# Side-chain edits in a nanobody modeled against small nuclear ribonucleoprotein E

The target was small nuclear ribonucleoprotein E, one of the Sm proteins that form a ring at the core of spliceosomal particles. The site lay mainly on its strands, spanning Arg46 to Asp49, Asn53, Val55, Glu71, Leu72 and Ile75 to Leu77, together with the loop residues Arg74 and Lys78.

Target sequence: MSSHKATGKKSMLPPINLIFKYLQQQSPVTIWLYEQTQSRIQGKIRGFDEFMNIVIDDAVEISTKDGSKEELGRILLKGDNITLISSLDV

Starting nanobody: QVQLVQSGGGLVQAGGSLRLSCAASVRISDIEFIGWYRQAPGKQRELVADISSTGLTIYADSGKGRFTISRDNAKNTVYLQMNRLKPEDTAVYYCHAQLDNSRRGRAWGQGTQVTVSS

Here is the predicted structure of the unmutated complex.
């Protein structure tokens, strides 16, 4: 379950059933992080909890400035650091 | 350097249970992922179960529903409870720790043999 704060932070966390769909389908996702606009994470959701802490497998960090990539493998993303999750088009 | 010391394992009849333990030289809460892999003879090492610093658990399909990963932060120890064991669970089981989201902070335990007789 995502938490929504009324303190002026912007969050576009998807509903938990959509995150579950991405996990079941092993859909590649792109994840944008709060206050980290210079990069994004791509990978596959392996698990998540009700606080939207999310385990990403095959994770790659991609610079938005030059497109450079760093392979990270398995990572943990904290829910309050996630601004947006989207899937790649089918 | 993180040191991981494993205990448990051994010989058990099919249908039996074993609990593996892995003690870490650092606080478990400071380890991004700690968990278990296994390697049967002639096969590649495969994930069995993992637990994140926030307590999120991940299980491979092969042991799902039979294996439970847990941790005791006070003892800096992670456990793998294996129930309803099958001969195909026979392997060397390795504790593995990943300290952060980079690939550089990884450590392996020494391995423990689990043998399930039919």
């Amino acid at each position: 379950m995502s938490s929504h704060k009324a303190t002026g932070k912007k969050s576009m966390l998807p509903p938990i059933n959509l995150i579950f769909k991405y996990l079941q389908q092993q859909s590649p996702v792109t994840i944008w992080l709060y206050e980290q606009t210079q990069s994004r994470i791509q990978g596959k959701i392996r698990g998540f909890d009700e606080f939207m802490n999310i385990v990403i497998d095959d994770a790659v960090e991609i610079s938005t400035k030059d497109g450079s990539k760093e392979e990270l493998g398995r990572i943990l993303l904290k829910g309050d650091n996630i601004t947006l999750i989207s899937s790649l088009d089918v | 350097q993180v040191q991981l010391v494993q205990s448990g394992g051994g010989l058990v009849q099919a249908g039996g249970s074993l609990r593996l333990s892995c003690a870490a030289s650092v606080r478990i809460s400071d380890i991004e992922f700690i968990g278990w892999y296994r390697q049967a003879p002639g096969k590649q090492r495969e994930l069995v179960a993992d637990i994140s610093s926030t307590g999120l658990t991940i299980y491979a399909d092969s042991g799902k529903g039979r294996f439970t990963i847990s941790r005791d932060n006070a003892k800096n120890t992670v456990y793998l409870q294996m129930n309803r064991l099958k001969p195909e669970d026979t392997a060397v089981y390795y504790c593995h720790a990943q300290l952060d989201n980079s690939r550089r902070g990884r450590a392996w335990g020494q391995g423990t043999q689990v043998t399930v007789s039919s």

All structures were modeled and all effects on binding estimated from them, without experimental testing. Numbering is sequential along each chain and follows no antibody scheme. Each variant was built on and compared with the reference, the best design up to that point, initially the starting nanobody. Edited residues always belong to the nanobody.

## Leu56 to Asp and Arg103 to Leu

Leu56, in CDR2, rested against the target's Gly47, Phe48, Asp49 and Val55, while Arg103, in CDR3, touched its Leu72. Replacing them with aspartate and leucine was predicted to weaken binding greatly. No reliable pose emerged. A carboxylate on a partly nonpolar patch beside the target's Asp49 is a plausible cause, although the edits were not separated.

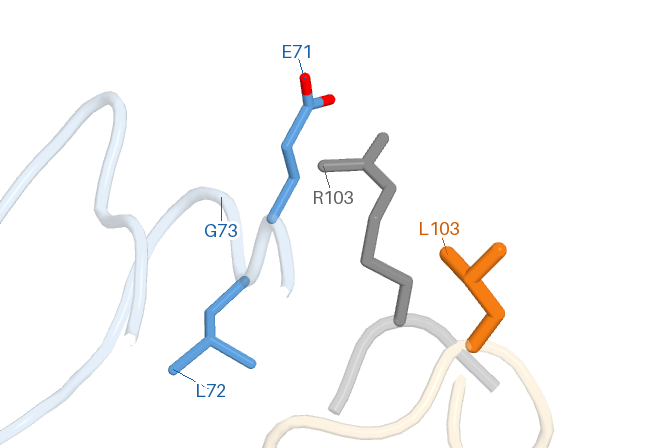
Arg103 to Leu, overlaid on the reference pose near target Glu71, Leu72 and Gly73, with the old side chain gray, the new one orange and target residues blue. Dashes in these pictures mark polar contacts in a single prediction; some don't hold up in repeat predictions, and the text doesn't count them.

## Ile58 to Arg and Tyr59 to Lys

In CDR2, Ile58 lay against the target's Arg46, Val55 and Arg74, and Tyr59 made a backbone hydrogen bond to Arg46. With arginine and lysine in their places, predicted binding fell sharply. The complex could not be modeled with confidence, perhaps because the pair brought positive charge toward the target's arginines and removed the nonpolar isoleucine.

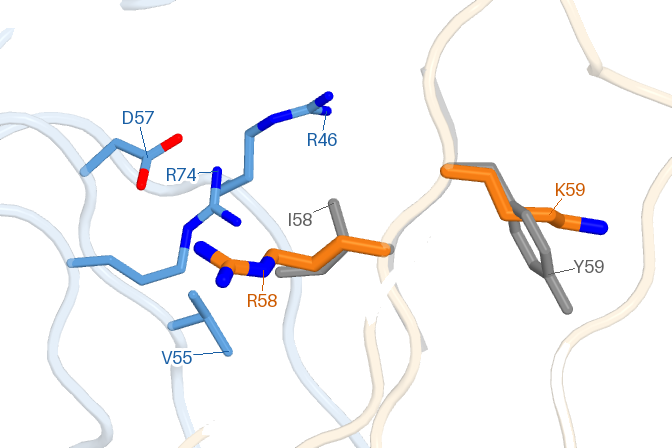
Ile58 to Arg and Tyr59 to Lys, overlaid on the reference pose near target Arg46, Val55 and Arg74.

## Arg103 to His

Arg103, the contact with target Leu72, was changed to histidine alone. Predicted binding stayed about the same, and the reference was kept. The histidine hydrogen-bonded to the backbone of target Glu71 instead, suggesting an exchange of contacts of similar worth.

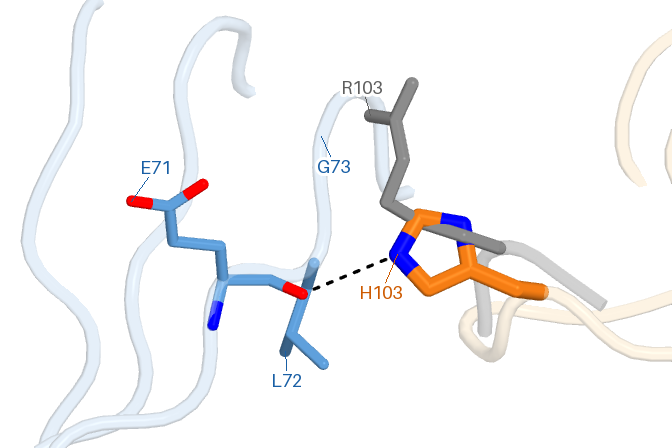
Arg103 to His beside target Glu71, Leu72 and Gly73.

## Thr54 to His and Leu56 to Asn

Thr54, in CDR2, touched the target's Lys78, and Leu56 covered the patch around its Phe48 and Val55. Histidine and asparagine at these positions were predicted to weaken binding severely, and the pose was uncertain. Asparagine is close to leucine in size but polar, so lost nonpolar contact may have mattered, as may the bulk of the histidine ring.

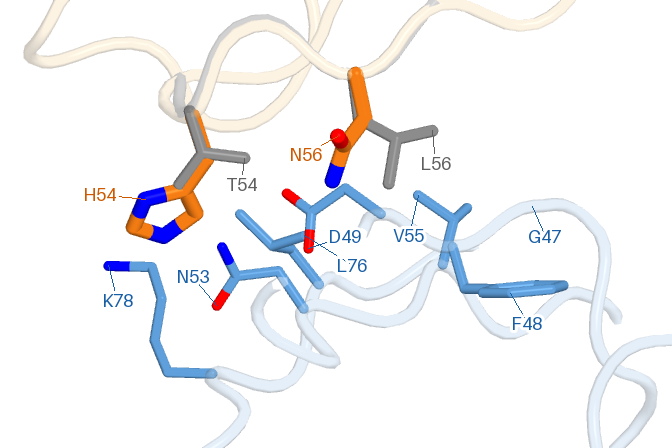
Thr54 to His and Leu56 to Asn, overlaid on the reference pose near target Phe48, Asp49, Val55 and Lys78.

## Glu32 to Lys and Leu56 to Tyr

Glu32, in CDR1, leaned on target Leu76 and became lysine, while Leu56 became tyrosine on the Phe48 and Val55 patch. The variant was predicted to weaken binding and gave no dependable pose. The ring may have been too large for the patch, or the reversed charge unfavorable near the target's basic residues.

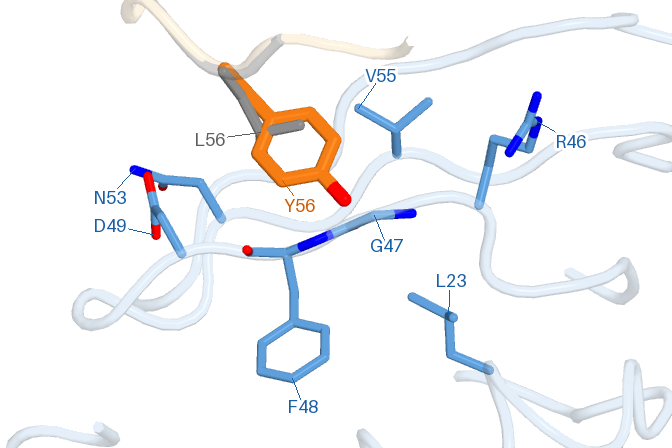
Leu56 to Tyr, overlaid on the reference pose near target Gly47, Phe48, Asp49 and Val55.

## Gln98 to Asn

Gln98, in CDR3, hydrogen-bonded to the backbone of target Arg74. Shortening it to asparagine was predicted to weaken binding. The placement of the nanobody became uncertain; the amide, one methylene closer to its own main chain, probably could no longer reach its partner.

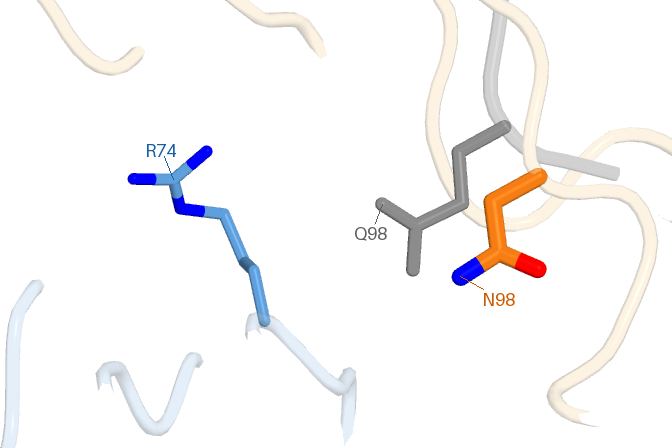
Gln98 to Asn beside target Arg74.

## Ser53 to Arg

Ser53, in CDR2, only grazed target Leu76. Weaker binding was predicted when it became arginine, and no trustworthy pose was found. So slight a contact explains little, although a long, charged side chain may have been hard to accommodate beside the leucine.

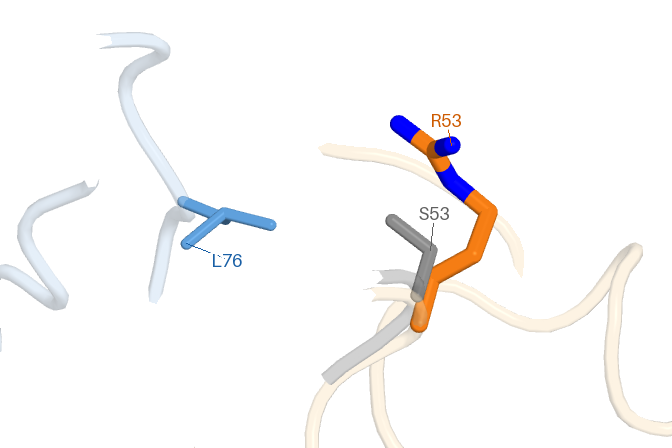
Ser53 to Arg beside target Leu76.

## Ser52 to Tyr and Ser53 to Tyr

Ser52, also in CDR2, sat against target Leu76, which Ser53 merely brushed. Converting both to tyrosine brought a large predicted loss of binding. The models settled on no convincing arrangement, consistent with crowding where small residues had allowed a close approach.

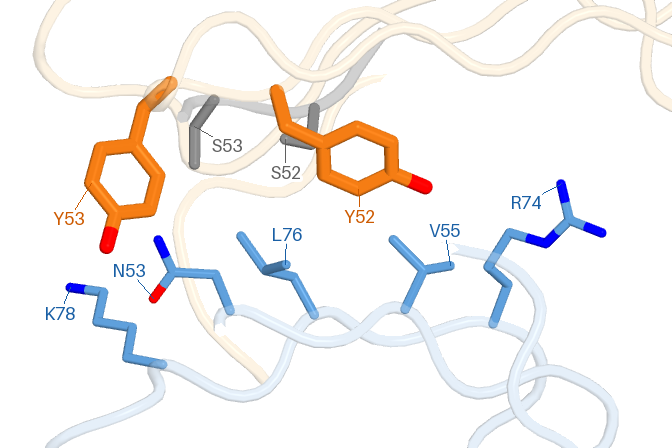
Ser52 to Tyr and Ser53 to Tyr near target Val55, Arg74 and Leu76.

## Glu32 to Val

Glu32, lying against target Leu76, was replaced by valine. This edit was predicted to strengthen binding, and the variant became the reference. Val32 kept the same partner, so the gain probably came from presenting a compact hydrocarbon to the leucine in place of a charged side chain that prefers water.

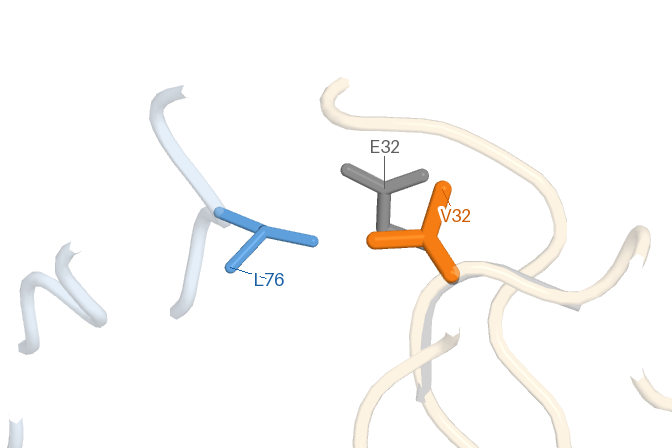
Glu32 to Val beside target Leu76.

## Asn101 to Tyr

Asn101, in CDR3, lay on target Ile75 and hydrogen-bonded to the backbone of Leu76. Tyrosine here was predicted to weaken binding markedly, with no reliable pose. A large ring probably could not reproduce the short amide's bond to the strand.

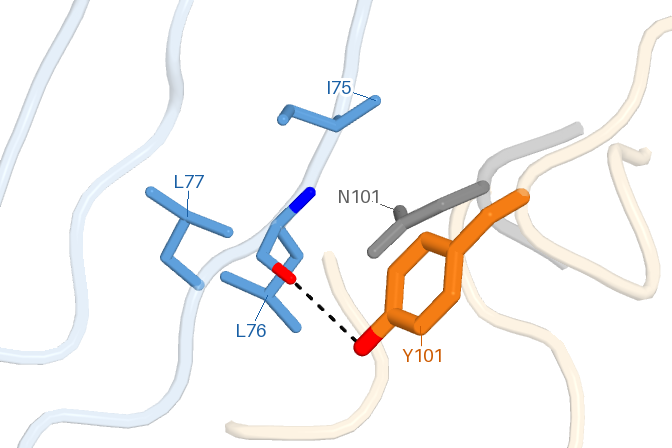
Asn101 to Tyr beside target Ile75, Leu76 and Leu77.

## Ser52 to Trp and Ser53 to Lys

The serines facing target Leu76 were changed to tryptophan at position 52 and lysine at position 53. Predicted binding dropped steeply, and the pose was again unresolved. As with the paired tyrosines, excess bulk was a likely cause that could not be assigned to either position.

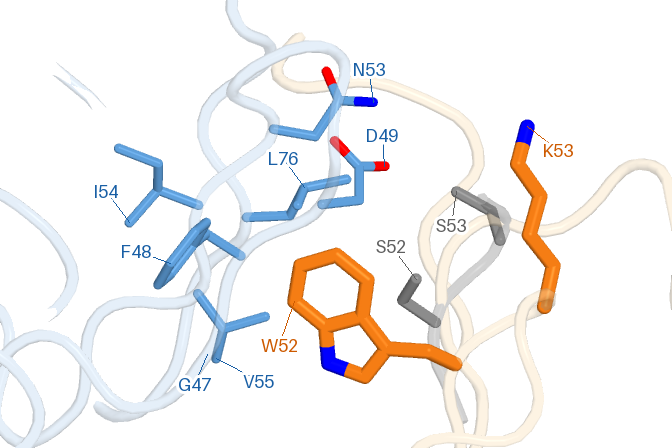
Ser52 to Trp and Ser53 to Lys near target Asn53, Val55 and Leu76.

## Ile34 to Met

Ile34, in CDR1, had no persistent contact with the target. Methionine left predicted binding essentially unchanged and was not carried forward. It likewise made no lasting contact, which may explain the tolerance, although Leu56 lost touch with target Gly47.

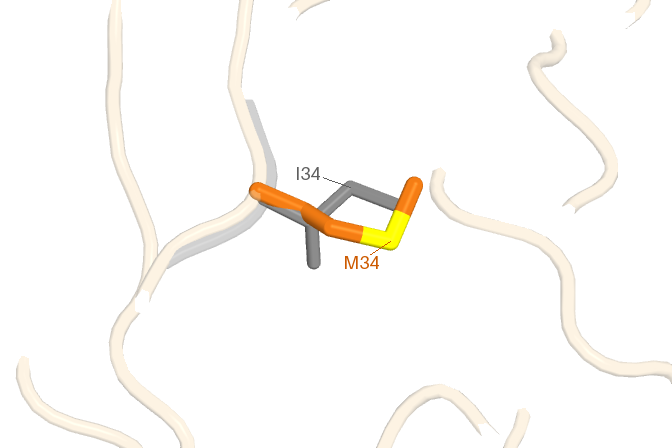
Ile34 to Met, with no target residue near enough to be drawn.

## Asp50 to Tyr

Asp50, in CDR2, formed a salt bridge with target Arg74. Its replacement by tyrosine was predicted to weaken binding greatly. No confident complex was obtained, presumably because the edit both removed the arginine's counter-charge and inserted a bulky ring.

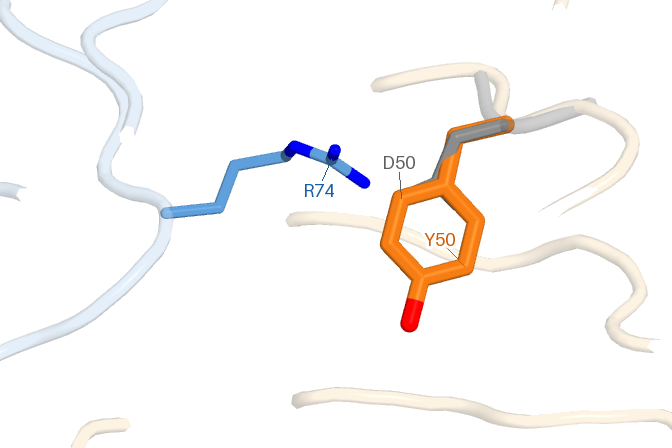
Asp50 to Tyr, overlaid on the reference pose beside target Arg74.

## Ser52 to Ala

Ser52, in contact with target Leu76, was trimmed to alanine. Stronger binding was predicted, and Ala52 joined Val32 in the new reference. The contact with Leu76 persisted. Removing the hydroxyl probably improved the nonpolar match without adding bulk, a reading consistent with the losses in the variants carrying aromatic residues here.

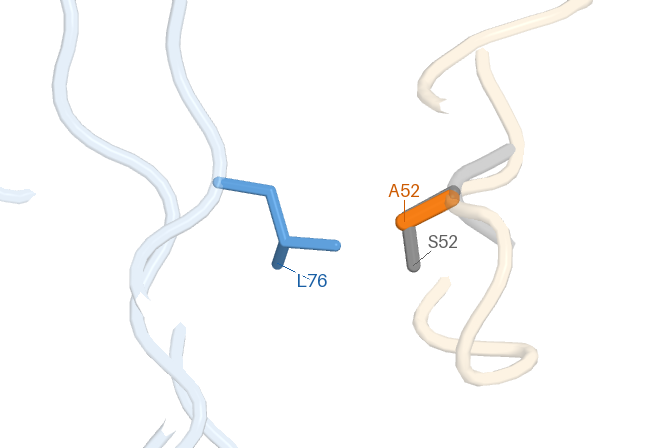
Ser52 to Ala beside target Leu76.

## Thr54 to Trp

In this reference, Thr54 touched the target's Asn53 and Lys78. Tryptophan was predicted to weaken binding substantially and left the pose in doubt. Together with the earlier histidine-containing variant, this suggested too little room for a ring.

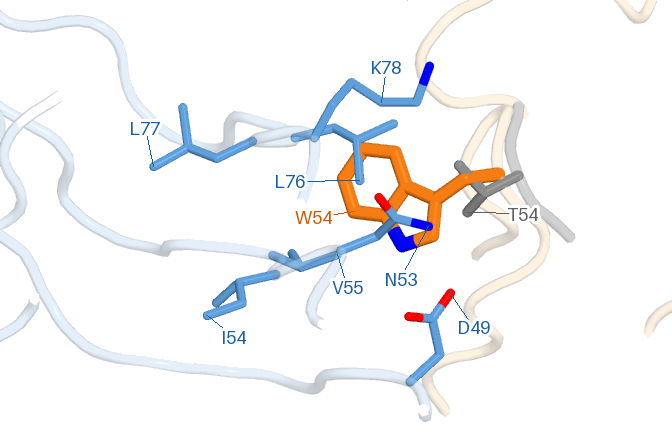
Thr54 to Trp, overlaid on the reference pose near target Asn53, Leu76 and Lys78.

## Leu56 to Ile and Asp100 to Ser

Leu56, on the target's Gly47, Phe48, Asp49 and Val55, became isoleucine, and Asp100, a CDR3 residue without stable target contact, became serine. The pair was predicted to strengthen binding, and both edits were retained. Ile56 kept the leucine's partners and added target Asn53, while Ser100 still made no stable contact. Elsewhere, Thr54 reached target Leu76 and Arg103 parted from target Leu72. Different branching at the same size and nonpolar character may have improved the fit, but the removal of Asp100's charge could also have contributed.

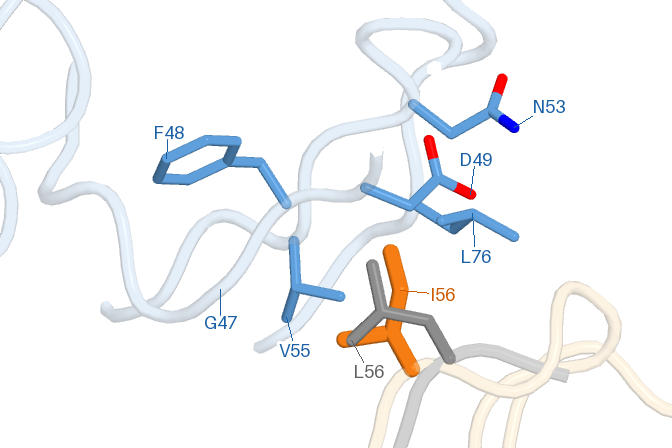
Leu56 to Ile near target Gly47, Phe48, Asp49, Asn53 and Val55.

## The resulting design

The best design combined Glu32 to Val, Ser52 to Ala, Leu56 to Ile and Asp100 to Ser. It was predicted to bind far more strongly than the starting nanobody, and its interface was modeled with confidence.

Final nanobody: QVQLVQSGGGLVQAGGSLRLSCAASVRISDIVFIGWYRQAPGKQRELVADIASTGITIYADSGKGRFTISRDNAKNTVYLQMNRLKPEDTAVYYCHAQLSNSRRGRAWGQGTQVTVSS

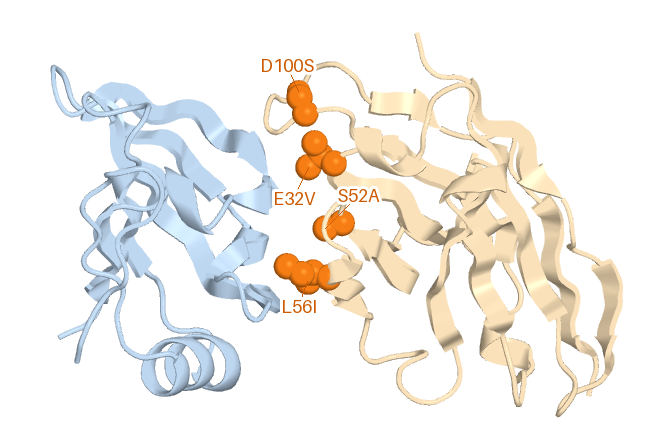
The final complex, with the target pale blue, the nanobody pale orange and side chains that differ from the start as orange spheres.

## What the predictions favored

The predictions favored compact nonpolar side chains around target Leu76, specifically valine at nanobody position 32 and alanine at 52, with small residues retained at 53 and 54. The patch around target Phe48 and Val55 appeared to suit a branched aliphatic residue at 56, although every edit there was paired with another. The nanobody's Phe33, never varied, spanned target Val55 and Arg74 to Leu76, and its Ile58 and Tyr59 engaged target Arg46.

Polar residues were favored where they had specific partners: Asp50 for the charge of target Arg74, Gln98 for that residue's backbone, and Asn101 for the backbone of target Leu76. Positions 34 and 103 each tolerated a substitution. The predictions argued against disturbing those polar pairings, placing large rings at 50, 52 to 54 or 101, making position 56 polar or aromatic, or adding positive charge in CDR2, opposite a site that already carried Arg46, Arg74 and Lys78.